# Nanobody variants against HypA

The target is the hydrogenase maturation factor HypA from Catellatospora.

Target sequence: MHEIGLCESILAAVRQRAEGRAVDRLKVRIGVRHGVAEPALRDGFALVATGTTADGAQIELVTVPARVVCGGCGHEGETLALPAICGECGSARVTVSGGDDLILEELHLIDRAVR

Starting nanobody, numbered sequentially along its chain: EVQLVESGGGVVQPGGSLRLSCAASGFSVGDNSMSWVRQAPGKGPEWVSSIYAPGGIKLYADSVKGRFTISRDNSKNTLYLQMNSLRPEDTALYYCAKEKEYDPTPDYSSQGTLVTVSS

The two are predicted to dock like this:
Amino acid sequence: MHEIGLCESILAAVRQRAEGRAVDRLKVRIGVRHGVAEPALRDGFALVATGTTADGAQIELVTVPARVVCGGCGHEGETLALPAICGECGSARVTVSGGDDLILEELHLIDRAVR
Amino acid sequence: EVQLVESGGGVVQPGGSLRLSCAASGFSVGDNSMSWVRQAPGKGPEWVSSIYAPGGIKLYADSVKGRFTISRDNSKNTLYLQMNSLRPEDTALYYCAKEKEYDPTPDYSSQGTLVTVSS
């Protein structure tokens, strides 16, 4: 599953930063070009986190749009939909950029002052 | 043989930008978790940013969020740190590191490139 690989990357970053502390909640920004439905990513993370210090953590997902520049009319915009088309003229001749990041933006640990 | 060679340091005014590069050999940057670490004069090492294998998730220290961007180019086997809106407190020796799996202790580190932010 494409989603599980992303979830494992998230878990690896979380575990490394938490250094054995329990995780309360996290916020992840995910670019739309990863092609992942938010419920699938949420369920996949719950699965890989089971039995770890991130088990039961609340995950907030923020989908980041991609940028679109139309080769037909020159319009510049953003899209959450793939495959992308121009929102002004409907052309499929678009250049898509950005929207490919995966960022652990916030990590909130349960209050234990241990490294 | 693993090597990490960094470049791109220098002197820049506050508000300026620099892009650091870290060329790797002996392993694939795309298959490994990689980090940038800095050490200001007279201080201990401070973690700056990481990019994690396999999915490439990025993480930033609070002190650099919104100003620094970590990235990699797997075709050039190179790690980057784009530093924008630089402040005097960003002055430090910057080096890249290859991380051990599930362990913040680095396997390998580069020698470092000096970044000086001053008027």

Every structure and every verdict on binding here is computed, not measured.

## CDR2, CDR3 and the target helix

Tyr102Phe/Pro104Ile, applied to the starting nanobody, yields a predicted binder roughly equivalent to this parent. Binder Tyr102 rests on target Ala12 and binder Pro104 grazes target Gln16, whereas neither replacement holds a steady contact. Binder Asp103 also loses its backbone hydrogen bond to target Gln16, so these contacts seem dispensable here. The parent stays.

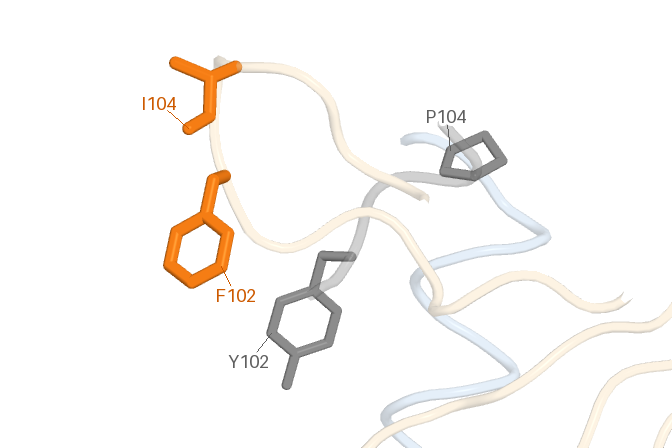
Tyr102Phe/Pro104Ile, with the old binder laid onto the new pose, shows old side chains in gray and new in orange, while target residues, blue in close-ups, are too distant to draw. These views use one predicted model apiece and draw its polar contacts as dashes; only those that persist from model to model count as bonds in the text.

In silico, the Ala53Asn/Pro104Leu mutant's affinity is on par with the parent's. Binder position 53 gives up a glancing contact with target Ala12, and the leucine skims target Gln16 as the proline does. Little is gained or lost, and neither change is kept.

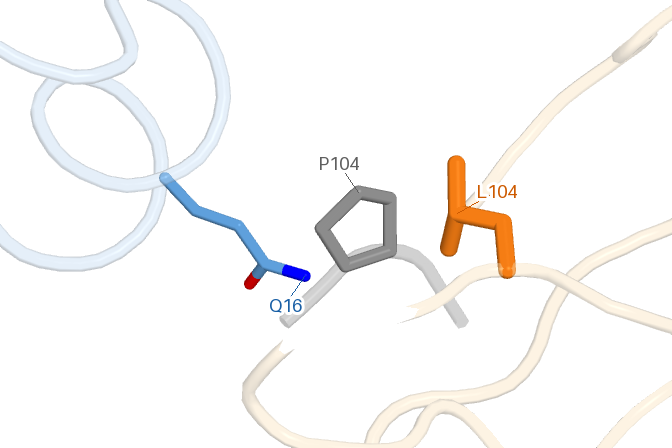
Pro104Leu beside target Gln16, with the old binder laid onto the new pose.

With Tyr52Asp, predicted affinity worsens sharply. The parent's tyrosine lies against Ala13 and Gln16 of the target helix, but the mutant cannot be placed reliably. A short, charged side chain is probably a poor cover for this partly nonpolar patch.

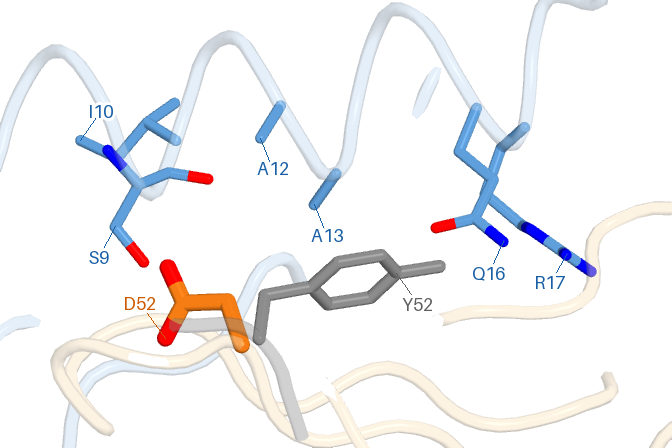
Tyr52Asp laid onto the parent's pose, with target Ser9, Ile10, Ala12, Ala13, Gln16 and Arg17.

Carrying Tyr52Met/Asp103Ser, the nanobody is predicted to bind better, and this mutant becomes the parent. Methionine keeps the packing against target Ala13 and Gln16, and binder Ile57 now reaches that alanine too. Binder Ser103 only brushes target Gln16, where the aspartate makes a backbone hydrogen bond. A flexible side chain may fit the helix better, or shedding a charge may help; the two cannot be separated.

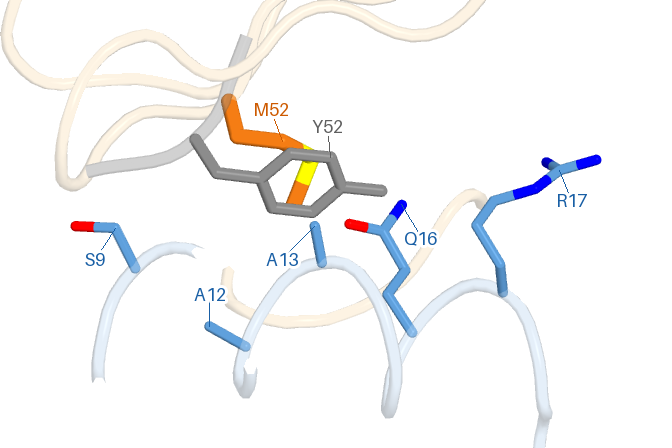
Tyr52Met against target Ser9, Ala12, Ala13, Gln16 and Arg17.

When you put Pro104Trp into this parent, predicted affinity falls. Either residue leans on target Gln16, but binder Glu99 loses its hydrogen bond to that glutamine. The bulky indole may shift the loop, and proline stays.

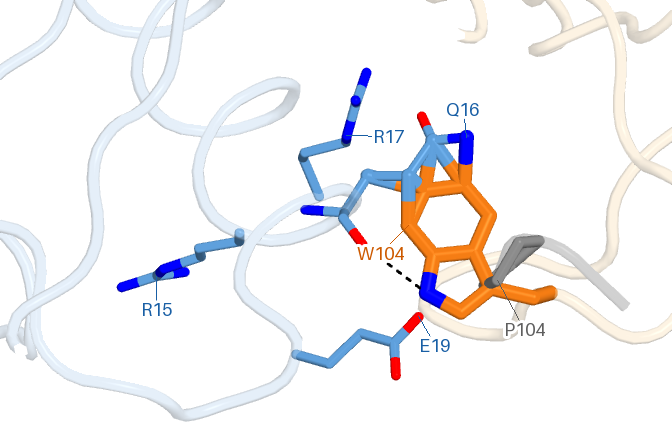
Pro104Trp with target Arg15, Gln16, Arg17 and Glu19.

## CDR1 and the strands around CDR2

Against the target, the Ser33Asn mutant is predicted to perform better than the parent, and it takes over. Serine has no lasting contact, while asparagine hydrogen-bonds to target Gln16, presumably because its amide reaches farther. The gain comes despite binder Lys58 losing its packing against target Ile103.

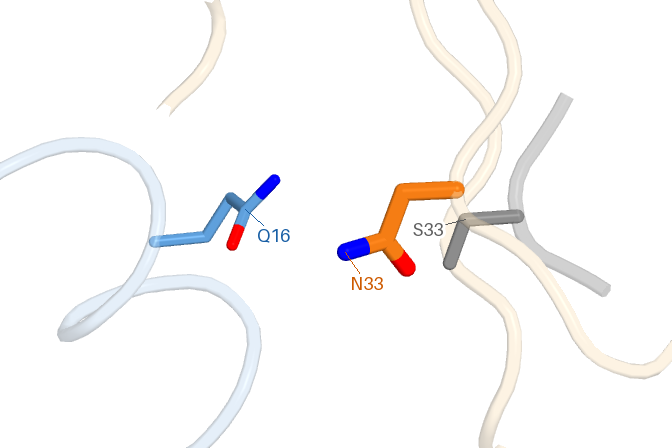
Ser33Asn beside target Gln16.

Ser50Asp/Ile57Tyr yields a far looser predicted binder, with no trustworthy model of the complex. In the parent, Ser50 just reaches target Arg17, and Ile57 nestles among target Ile10, Ala13, Leu102, Ile103 and Leu104. Burying either a carboxylate or a tyrosine hydroxyl could be costly, but the pair does not tell us which matters.

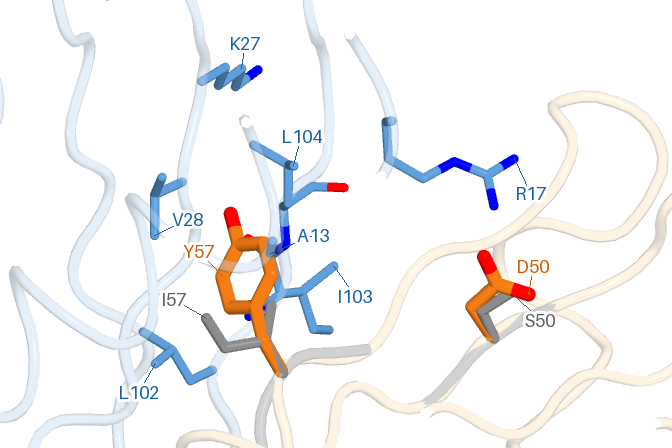
Ser50Asp/Ile57Tyr laid onto the parent's pose, with target Ala13, Arg17, Lys27, Val28 and Leu102 to Leu104.

The Asn33Asp mutant's computed affinity declines relative to the parent's. The hydrogen bond from position 33 to target Gln16 disappears. Binder Ser50 picks up a bond to that glutamine and binder Met52 reaches target Ala12, but these do not compensate. Since the two side chains are nearly the same shape, the neutral amide, able to donate a hydrogen bond, is likely what counts.

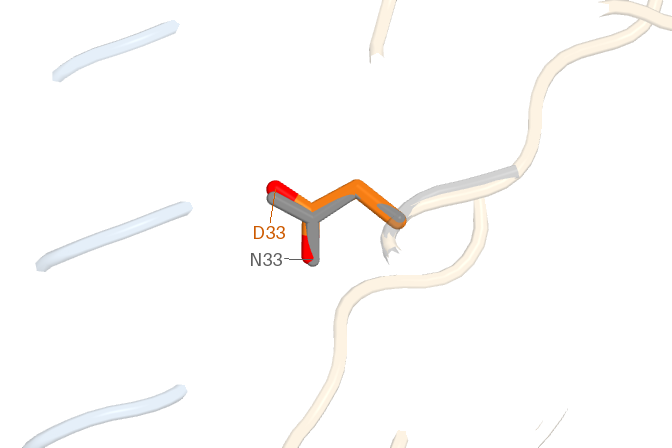
Asn33Asp, with the old binder laid onto the new pose and no target residue near enough to draw.

For Ile57Phe, predicted affinity is about maintained. The ring keeps target Ile10, Leu102 and Ile103, and trades target Ala13 and Leu104 for Ser9 and Val28. This hydrophobic patch between helix and strand apparently accepts either shape. Isoleucine is retained.

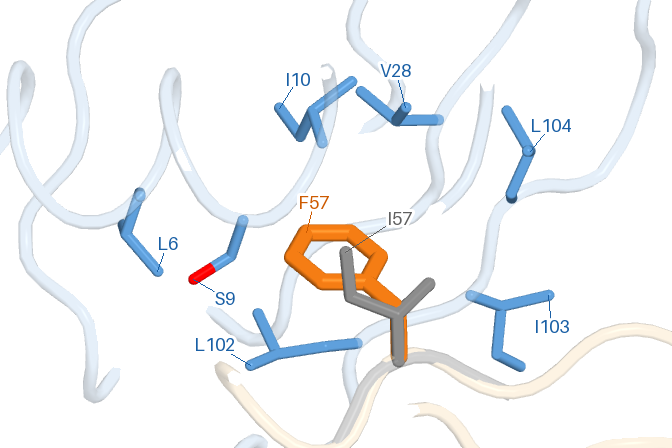
Ile57Phe among target Leu6, Ser9, Ile10, Val28 and Leu102 to Leu104.

## The loops along the helix and the paired strand

Carrying Pro54Asp/Tyr102Phe, the nanobody is expected to bind far worse, and its placement becomes uncertain. The parent's Pro54 lightly touches target Ser9 and Ala12, and its Tyr102 backbone bonds to target Gln16. Phenylalanine could make the same backbone bond and is tolerated in the first mutant, so suspicion falls on the aspartate, though it is not tested alone.

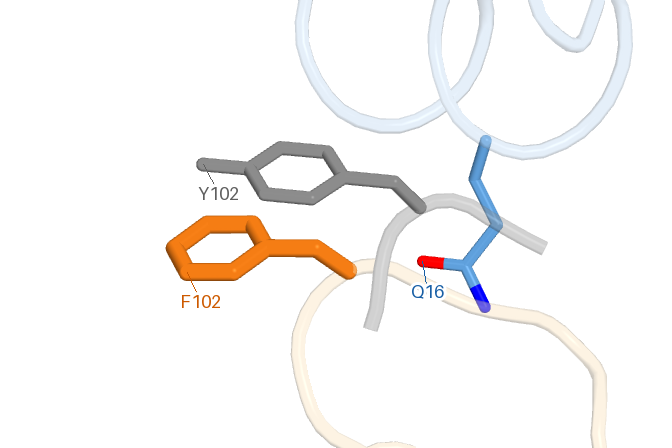
The Tyr102Phe change beside target Gln16.

Put Pro104Lys into the parent and modelled affinity falls. Proline in this parent sits against target Arg17 and Glu19; lysine merely grazes that glutamate, without the salt bridge you might expect. Binder Glu99 again loses its hydrogen bond to target Gln16, suggesting that proline helps hold the loop in shape.

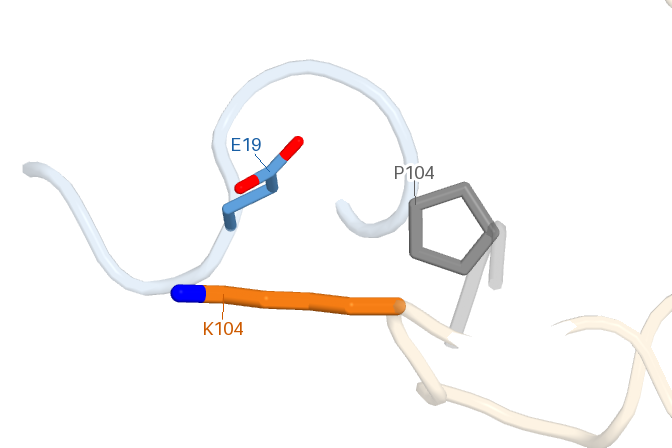
Pro104Lys near target Glu19, with the old binder laid onto the new pose.

The Lys58Asp mutant is predicted to perform far worse than the parent, and no dependable binding mode emerges. Binder Lys58 forms a salt bridge with target Asp101, while its backbone pairs with those of target Leu102 and Leu104. Reversing the charge would bring two carboxylates together, plausibly unsettling the strand pairing as well.

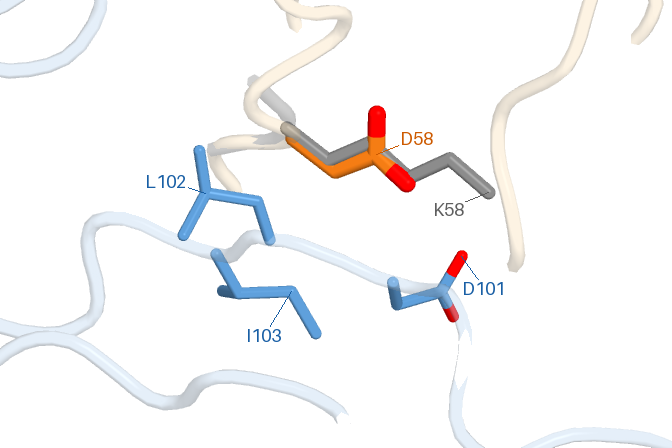
Lys58Asp laid onto the parent's pose, with target Asp101, Leu102 and Ile103.

Asn33Val, applied to the parent, yields a looser binder in the prediction. Valine's side chain cannot hydrogen-bond and makes only marginal contact with target Gln16. Together with serine and aspartate, it points to a need for both reach and a neutral polar group.

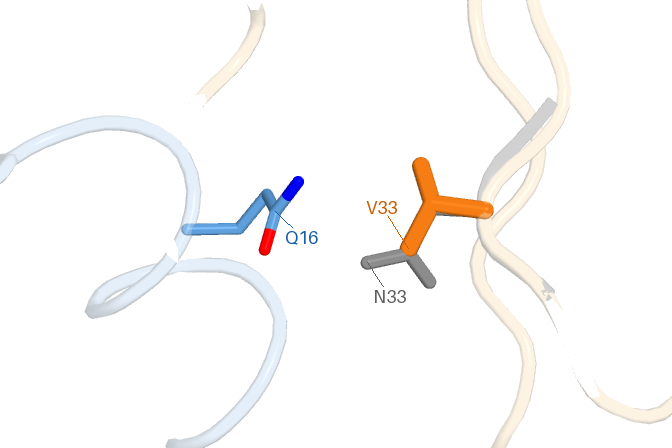
Asn33Val beside target Gln16.

In silico, the affinity of Ser103Tyr/Pro104Trp drops below the parent's. Binder position 103 loses its backbone hydrogen bond to target Gln16, and tryptophan lies on that glutamine instead of covering target Arg17 and Glu19 as proline does. Tryptophan alone is unfavorable in an earlier parent, so the tyrosine's share is unclear.

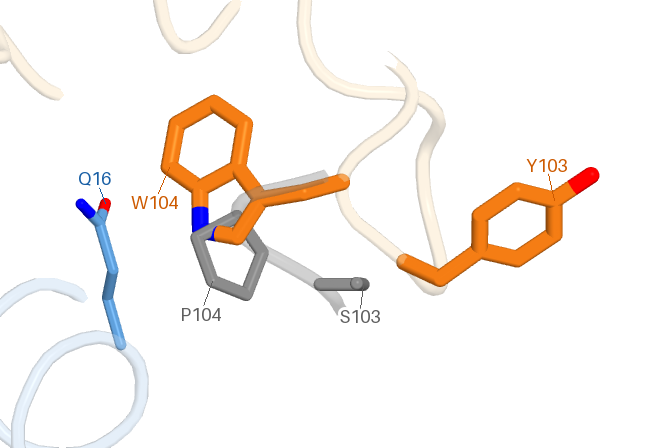
Ser103Tyr/Pro104Trp near target Gln16, with the old binder laid onto the new pose.

With Ser50Thr/Leu59Asp, predicted affinity worsens greatly. Binder Leu59 lies against target Arg17 and Leu104; aspartate keeps the leucine contact and forms a salt bridge with the arginine. Binder position 50 shifts its faint contact from target Arg17 to Gln16, and binder Lys65 moves close to the like-charged target Arg17. That repulsion and the cost of desolvating a carboxylate may outweigh the salt bridge, though neither change is isolated.

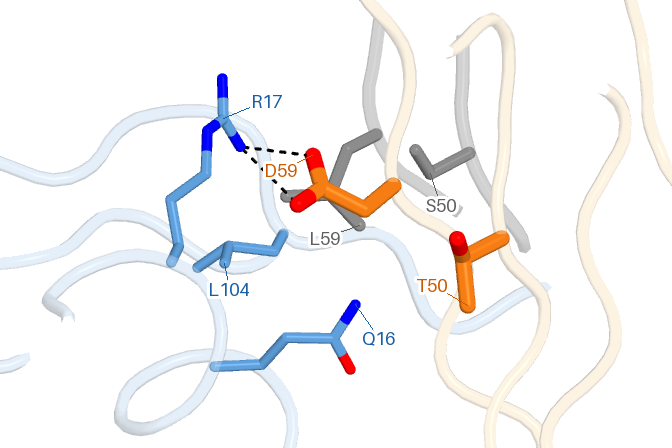
Ser50Thr/Leu59Asp with target Gln16, Arg17 and Leu104.

Carrying Ser103Leu, the nanobody is predicted to bind worse than the parent. Target Gln16 loses its hydrogen bonds to both the binder's position 103 backbone and binder Glu99, although binder Met52 gains contact with target Ala12. A small residue may be what lets this loop sit close.

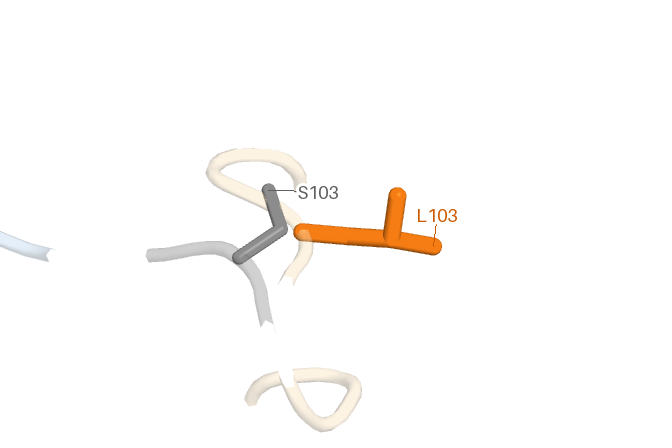
Ser103Leu, with the old binder laid onto the new pose and no target residue within drawing distance.

When you put Pro54Leu into the parent, predicted affinity rises, and the change is kept. Proline only skims target Ser9 and Ala12, whereas leucine settles against that serine. The longer nonpolar side chain probably fills space beside the helix.

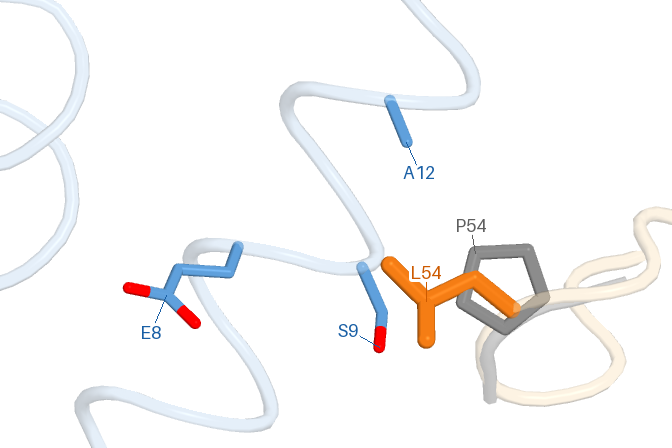
Pro54Leu with target Glu8, Ser9 and Ala12.

## The whole interface

The best design of the series carries Ser33Asn/Tyr52Met/Pro54Leu/Asp103Ser. It is predicted to bind far better than the start, and its interface is modelled with confidence.

Final sequence: EVQLVESGGGVVQPGGSLRLSCAASGFSVGDNNMSWVRQAPGKGPEWVSSIMALGGIKLYADSVKGRFTISRDNSKNTLYLQMNSLRPEDTALYYCAKEKEYSPTPDYSSQGTLVTVSS

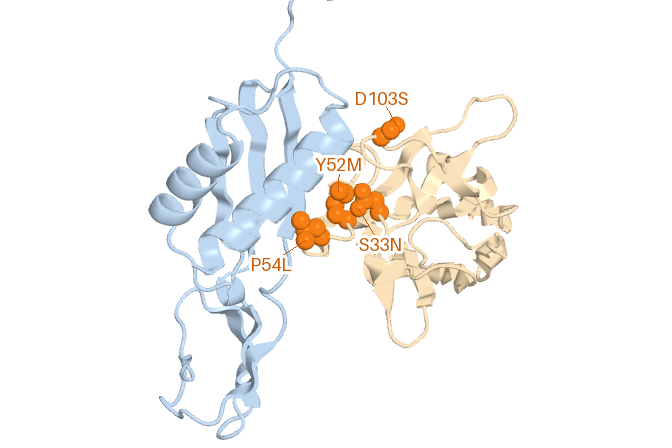
The final complex, with the target pale blue, the binder pale orange and the side chains that differ from the start as orange spheres.

Along the target's strand, the predictions favor a lysine at binder position 58, meeting target Asp101 while its backbone pairs with the strand. Hydrophobic residues flank it: isoleucine or phenylalanine at 57 and leucine at 59. Binder Trp47, Tyr60 and Lys65 also make contacts but are never varied. Against the helix, the preference is for nonpolar side chains with some reach, here methionine at binder position 52 and leucine at 54.

Target Gln16 is the polar hub, bonded by binder Asn33 and Glu99 and by the backbones of binder Lys100, Tyr102 and Ser103. Around it, the predictions favor a neutral amide at binder position 33, a small serine at 103 and proline at 104. They argue against bulk at 103, tryptophan or lysine at 104, and above all new negative charge in the contact face: every mutant that introduces an aspartate, alone or with another change, is predicted to bind worse, even when it gains a salt bridge.